Substitutions in a minibinder against a single-stranded DNA-binding protein

The target was the single-stranded DNA-binding protein of a Chloroflexota bacterium.

Target sequence: MHQPINQVRLRGFLTEPARLFVSRSGQPRLTFRLEVWIDDTNLPPKKPAGVDYFSVVAFGSQFVGLATDLVRGREVSVAGRLRSRDLDTAAQQVVTEVVAQEITVLETRAQAQRERSLQMVLN

Starting minibinder sequence: MLSREELEELARRLYDLIMEYREKGGEDDERLEFLVSAYKEILSVDNPEQRKKLLEEFIETVERALA

All structures and binding effects described here were predicted by a model, and none was measured experimentally.

The first candidate, K24L/V45D, was called worse than the starting design in predicted binding. It replaced a lysine in the binder's first helix with leucine and a loop valine with aspartate. Neither design could be placed reliably on the target, so no contact explained the loss, and neither substitution could be blamed alone.

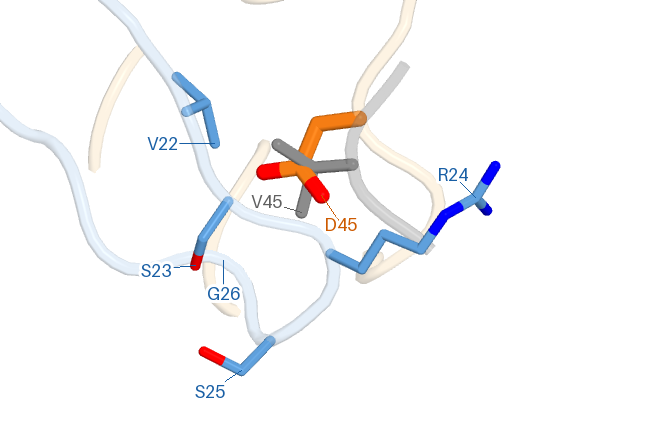
V45D is shown with target residues Val22 to Gly26, with the old side chain in gray, the new one in orange and the target in blue. Only one of the repeated predictions is pictured each time, with dashes for its possible hydrogen bonds; only those that persist from model to model count as bonds in the text.

A38T, in the binder's second helix, was read as a probable loss in computed affinity. Threonine is larger than alanine and less suited to a helix, but with the binding mode still unresolved, the cause remained uncertain.

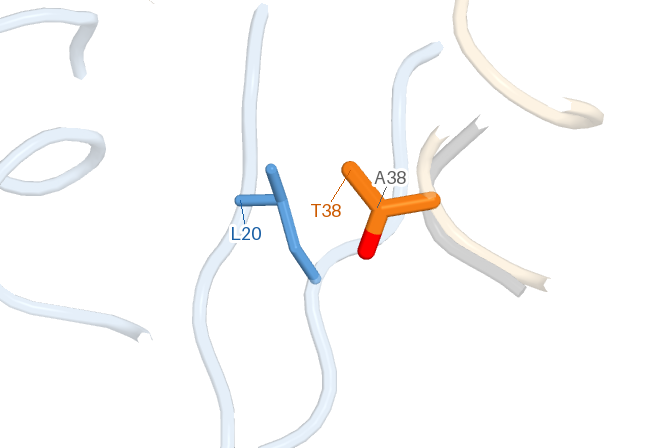
A38T is shown with target Leu20.

The V45I/A67V candidate was predicted to associate with the target about as readily as the running best. Modestly enlarging these nonpolar side chains, in a binder loop and at its C terminus, produced no defined binding mode. The starting design was retained.

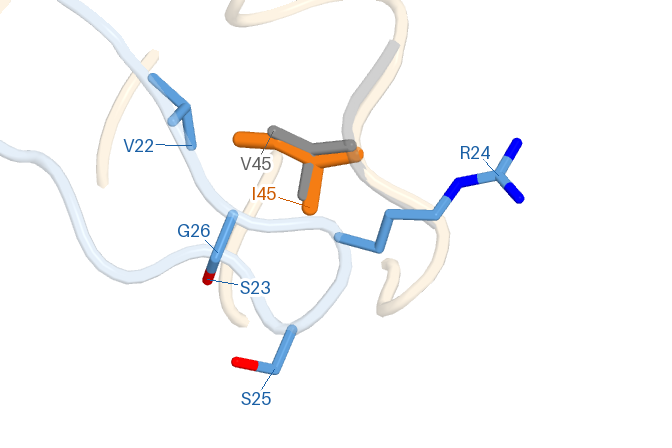
V45I is shown with target residues Val22 to Gly26.

Set against the running best, E57I showed superior predicted binding and was carried forward. The binder now took up a defined position, with Ile57 of its third helix resting against target Val64. Replacing a carboxylate with a hydrocarbon side chain probably made this nonpolar part of the target helix easier to cover.

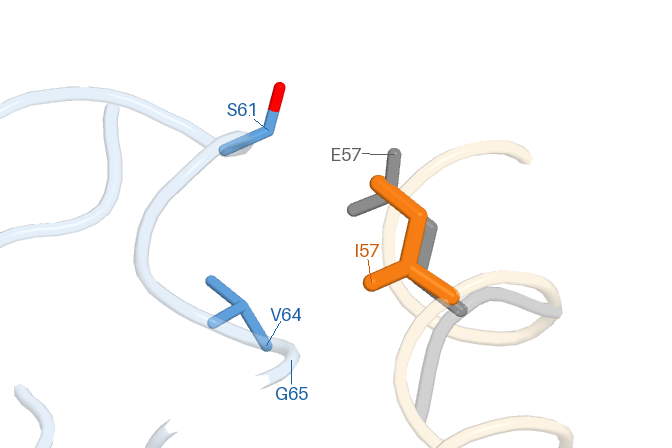
E57I is shown with target Ser61, Val64 and Gly65.

L2V, near the binder's N terminus, favored modelled binding and joined E57I in the running best. Neither leucine nor valine made a persistent contact with the target, so the interface did not explain the gain.

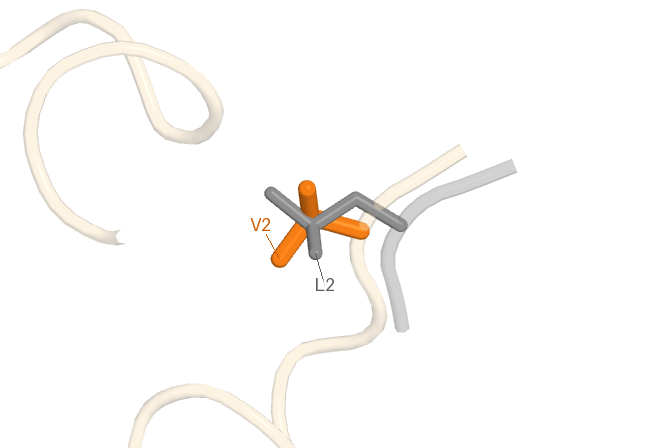
L2V is shown, with no target residue near enough to be drawn.

For E30Q, the call on predicted binding was far worse. Glu30, in the binder's second helix, had lain against target Pro17 and formed a salt bridge with target Arg72. Glutamine still met Pro17, reached target Val71 and hydrogen-bonded to the Arg72 backbone. These contacts of a neutral amide apparently could not replace the charge pair, and Glu30 was kept.

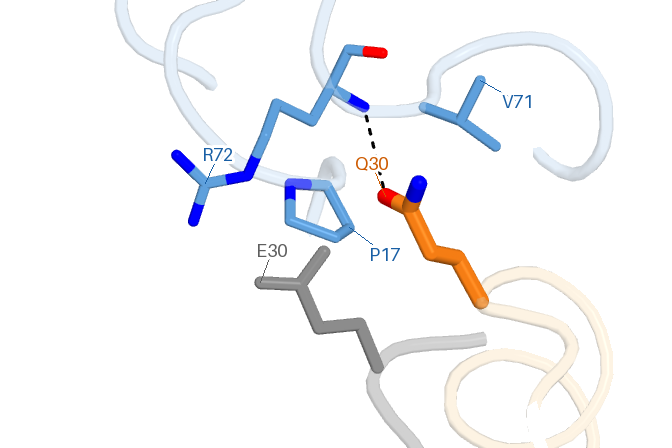
E30Q is shown with target Pro17, Val71 and Arg72.

E30M was read as a large loss in expected affinity. Methionine preserved the contact with target Pro17 but could not pair with target Arg72, and a new contact between binder Phe58 and target Val64 did not compensate. That both a polar and a nonpolar replacement fared so poorly suggested that the negative charge mattered here.

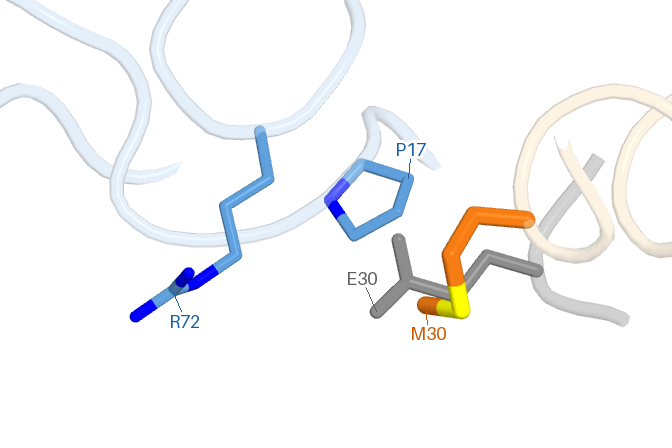
E30M is shown with target Pro17 and Arg72.

The A65L candidate was modelled as associating about as readily as the running best. In the binder's third helix, Ala65 had only grazed target Thr68, whereas the longer leucine settled against it. Binder Phe58 also met target Val64, but binder Arg31 came close to target Arg74. Repulsion between these positive charges may have offset the added packing, and the candidate was not adopted.

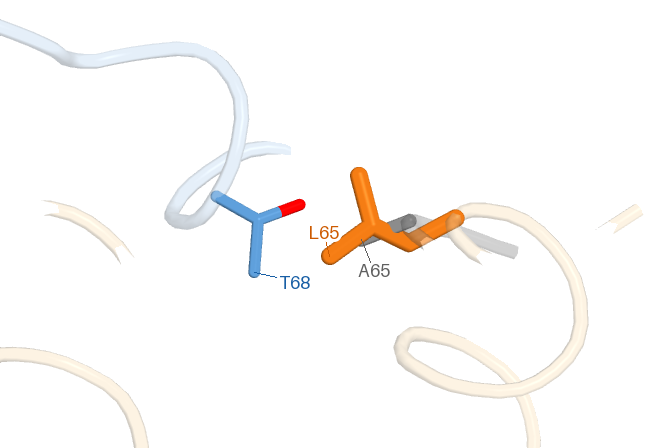
A65L is shown with target Thr68.

When E41Q/A65L was compared with the running best, its predicted binding was superior, and both substitutions were carried forward. Glu41, in the binder's second helix, had contacted target Phe21 and Val22 and hydrogen-bonded to the Val22 backbone. Gln41 kept these interactions and added a hydrogen bond to the backbone of target Leu20. An amide can both donate and accept hydrogen bonds, which probably suited this exposed strand better than a carboxylate did.

Binder Leu65 again met target Thr68, and binder Phe58 engaged target Leu20 and Val64. Meanwhile, binder Ala38 drew back from Leu20, and binder Val45 and Leu54 lost contact with Val22. Because A65L alone had made no clear difference, the gain pointed to E41Q, at least in the presence of Leu65.

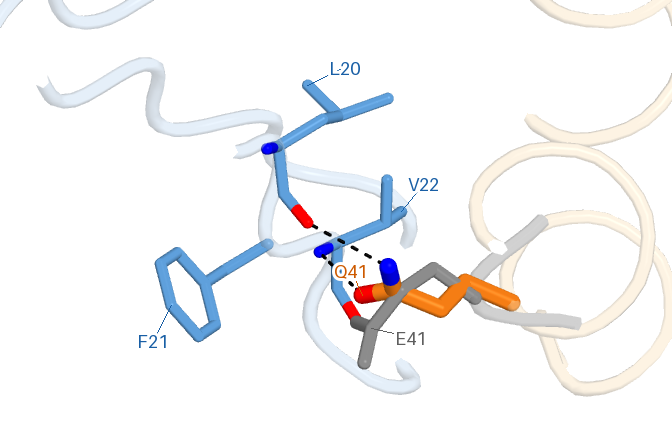
E41Q is shown with target Leu20, Phe21 and Val22.

F58D, within the binding face of the third helix, strongly disfavored predicted binding. Binder Phe58 had covered target Leu20 and Val64, and with aspartate there the complex no longer had a reliable arrangement. A short, charged side chain was probably a poor partner for this hydrophobic patch, so phenylalanine stayed.

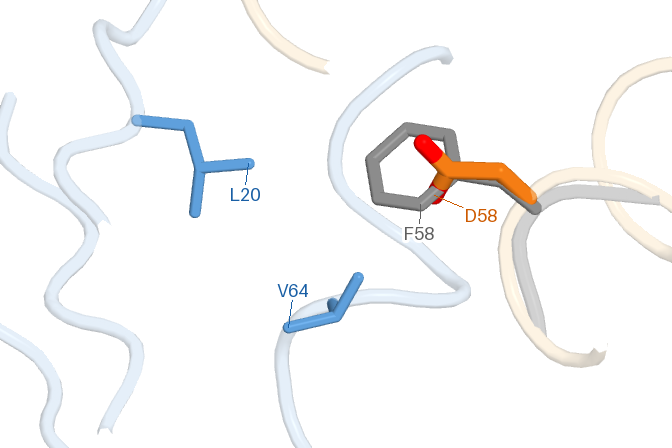
F58D is shown with target Leu20 and Val64, with the variant superimposed on the earlier design's pose.

The call on D46E was no difference in predicted binding. In this binder loop, either acidic residue lay against target Arg24, formed a salt bridge with it and shared a main-chain hydrogen bond with it. The extra methylene thus seemed tolerated. A new salt bridge from binder Arg64 to target Asp69 brought no net benefit, and Asp46 was retained.

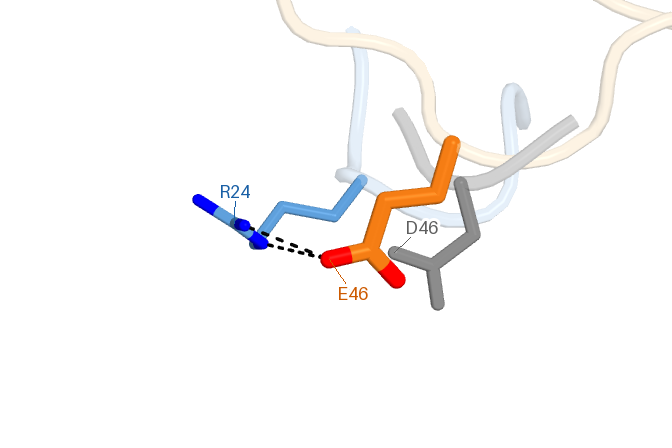
D46E is shown with target Arg24.

N47A/F58W was read as probably making no real difference to computed affinity. Binder Asn47 had brushed target Arg24 and Ser25, while alanine made no lasting contact. Binder Trp58 kept target Leu20 and Val64 covered and extended to target Ala67 and Thr68. Elsewhere, binder Gln50 replaced Lys53 as the hydrogen-bond partner of target Ser61, and binder Glu30 lost its contacts with target Pro17 and Arg72. Gains and losses may have cancelled, although the substitutions were not tested separately, and neither was kept.

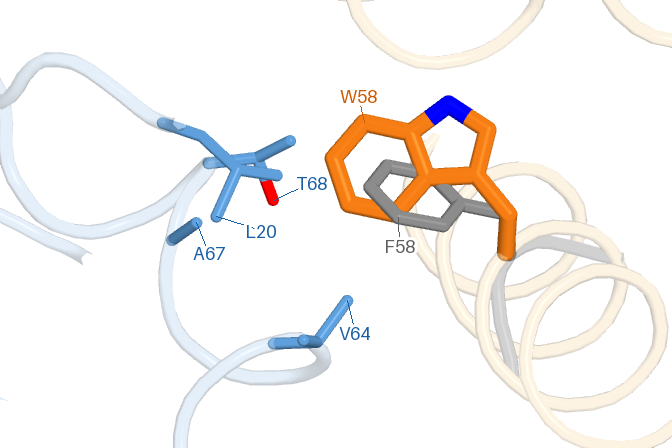
F58W is shown with target Leu20, Val64, Ala67 and Thr68, with the old binder superimposed on the new pose.

The V45E candidate was predicted to associate far less readily than the running best. Valine in this binder loop had sat against target Gly26, whereas the glutamate variant could not be positioned with confidence. A carboxylate may have been costly to desolvate so close to the target. This agreed with the earlier result for K24L/V45D, though that candidate had not isolated position 45.

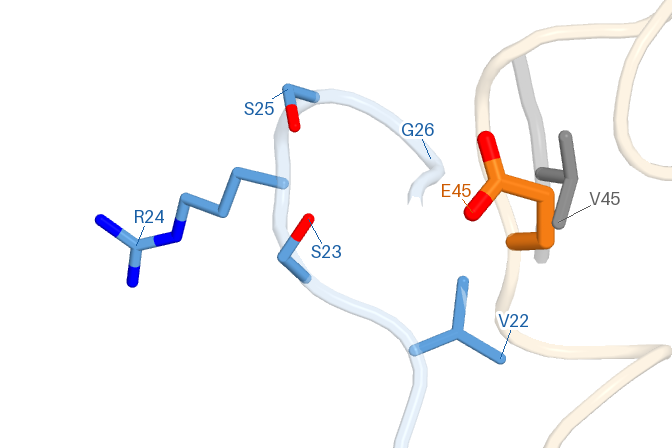
V45E is shown with target residues Val22 to Gly26.

Set against the running best, A38Y was markedly inferior in modelled binding. Binder Ala38 had made only glancing contact with target Leu20. Tyrosine engaged that leucine, but binder Phe58 lost contact with it, and the salt bridge from binder Glu30 to target Arg72 disappeared. The ring probably disturbed the surrounding fit. Together with A38T, this suggested that the position needed a small side chain.

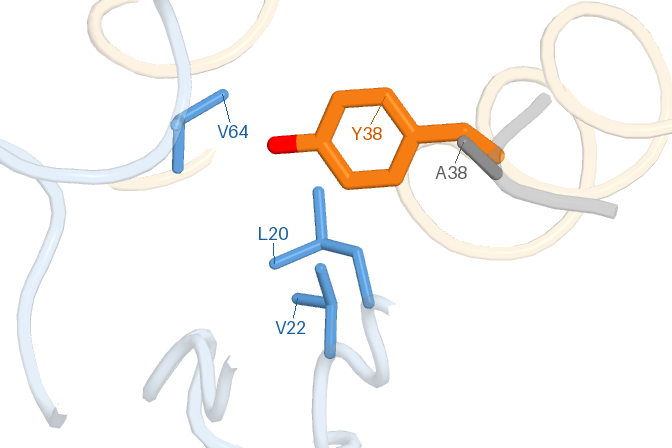
A38Y is shown with target Leu20, Val22 and Val64.

L54F, in the binder's third helix, disfavored predicted binding. Leucine had contacted target Gly26, and phenylalanine additionally reached target Val22, Pro28 and Val64. Binder Arg64 gained a salt bridge with target Asp69 but lost its hydrogen bond to the backbone of target Gly65. Packing was also lost between binder Gln41 and target Val22, and between binder Leu65 and target Thr68. The larger side chain seemed to gain its contacts at the expense of others, and Leu54 was kept.

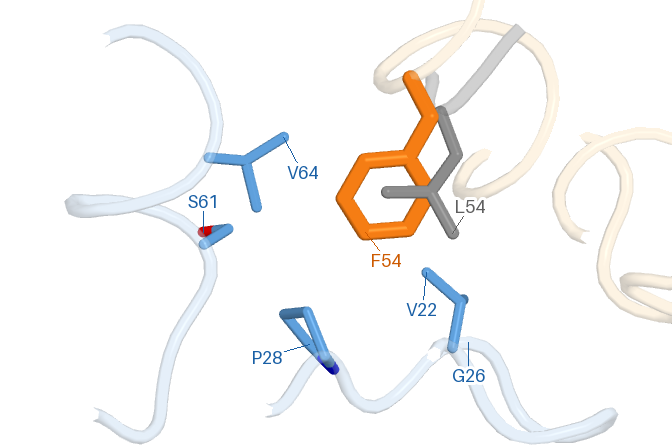
L54F is shown with target Val22, Gly26, Pro28, Ser61 and Val64.

N47V was called better in predicted binding and entered the running best. Where the binder's loop asparagine had only skimmed target Arg24 and Ser25, valine rested against Ser25. Its compact, branched side chain may have fitted the target loop more closely without the cost of desolvating an amide.

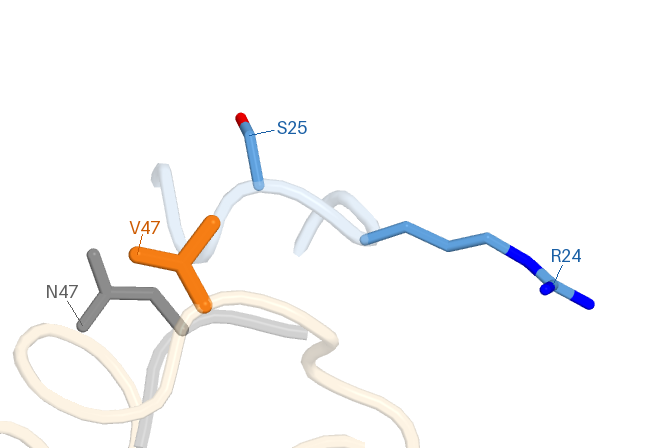
N47V is shown with target Arg24 and Ser25.

F58L was read as leaving expected affinity essentially unchanged. Binder Phe58 had packed against target Leu20 and Val64, whereas leucine made only marginal contact with Val64. Binder Ile57 gained a contact with target Ser61, and binder Phe34 lost one with target Ala18. Given the result with aspartate, hydrophobic character appeared to matter more here than an aromatic ring. The running best kept Phe58.

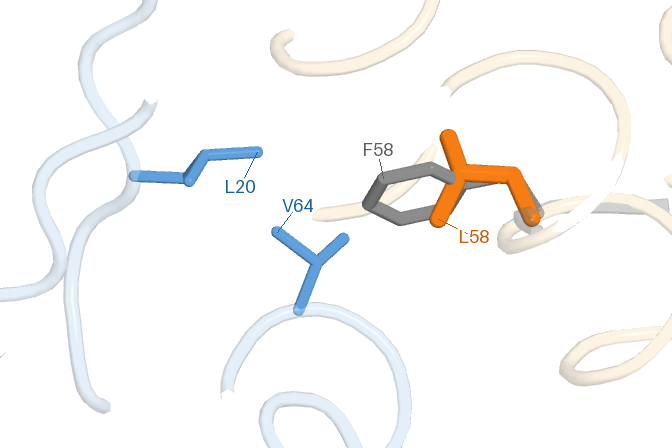
F58L is shown with target Leu20 and Val64.

Compared with the running best, L65Y had inferior predicted binding and was not adopted. Like binder Leu65, tyrosine lay against target Thr68. It also contacted target Asp69 and formed hydrogen bonds with both residues, including the Asp69 backbone. These added contacts did not explain the loss, although hydrogen bonds at an exposed site may do little more than replace those with water.

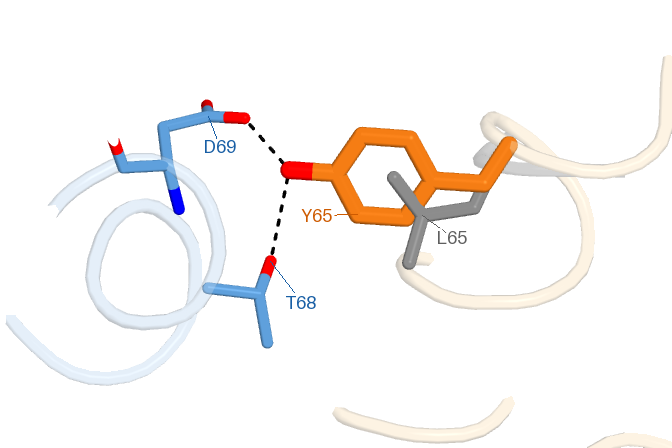
L65Y is shown with target Thr68 and Asp69.

The best design overall carried L2V/E41Q/N47V/E57I/A65L. Its predicted binding was far better than that of the starting design, and its interface was modelled with confidence.

Final minibinder sequence: MVSREELEELARRLYDLIMEYREKGGEDDERLEFLVSAYKQILSVDVPEQRKKLLEIFIETVERLLA

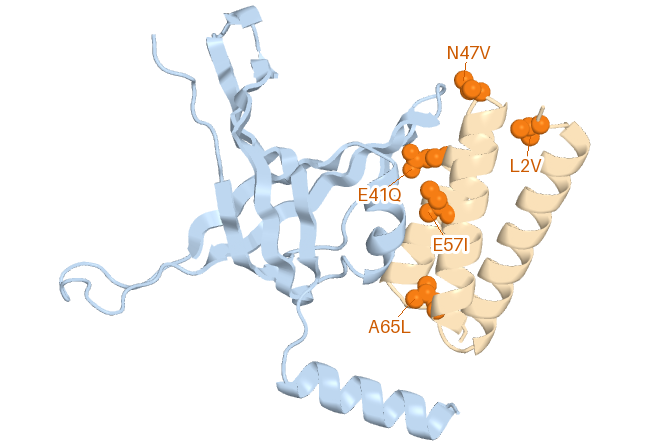
The whole final complex is shown with the target in pale blue, the binder in pale orange and the side chains that differ from the start as orange spheres.

Taken together, the predictions favored a binder whose second and third helices presented a largely nonpolar face to target Leu20, Val64, Ala67 and Thr68. Binder Phe34, Leu35, Ile57, Phe58, Thr61 and Leu65 formed that face, although positions 34, 35 and 61 were never varied. Isoleucine was preferred to glutamate at position 57. Position 58 accepted phenylalanine or leucine, and also tryptophan alongside N47A.

Around this face, the predictions favored a glutamate at binder position 30 for target Arg72 and a glutamine at position 41 for the backbone of target Leu20 and Val22. In the binder loop facing target Arg24 to Gly26, they favored valines at positions 45 and 47, with either acidic residue between them. Valine was also preferred at position 2, for no reason evident at the interface.

The predictions disfavored neutral replacements for binder Glu30, acidic residues at positions 45 and 58, larger side chains at position 38, phenylalanine at position 54 and tyrosine at position 65. Extra contacts made by a bulkier residue were not in themselves a sign of better predicted binding.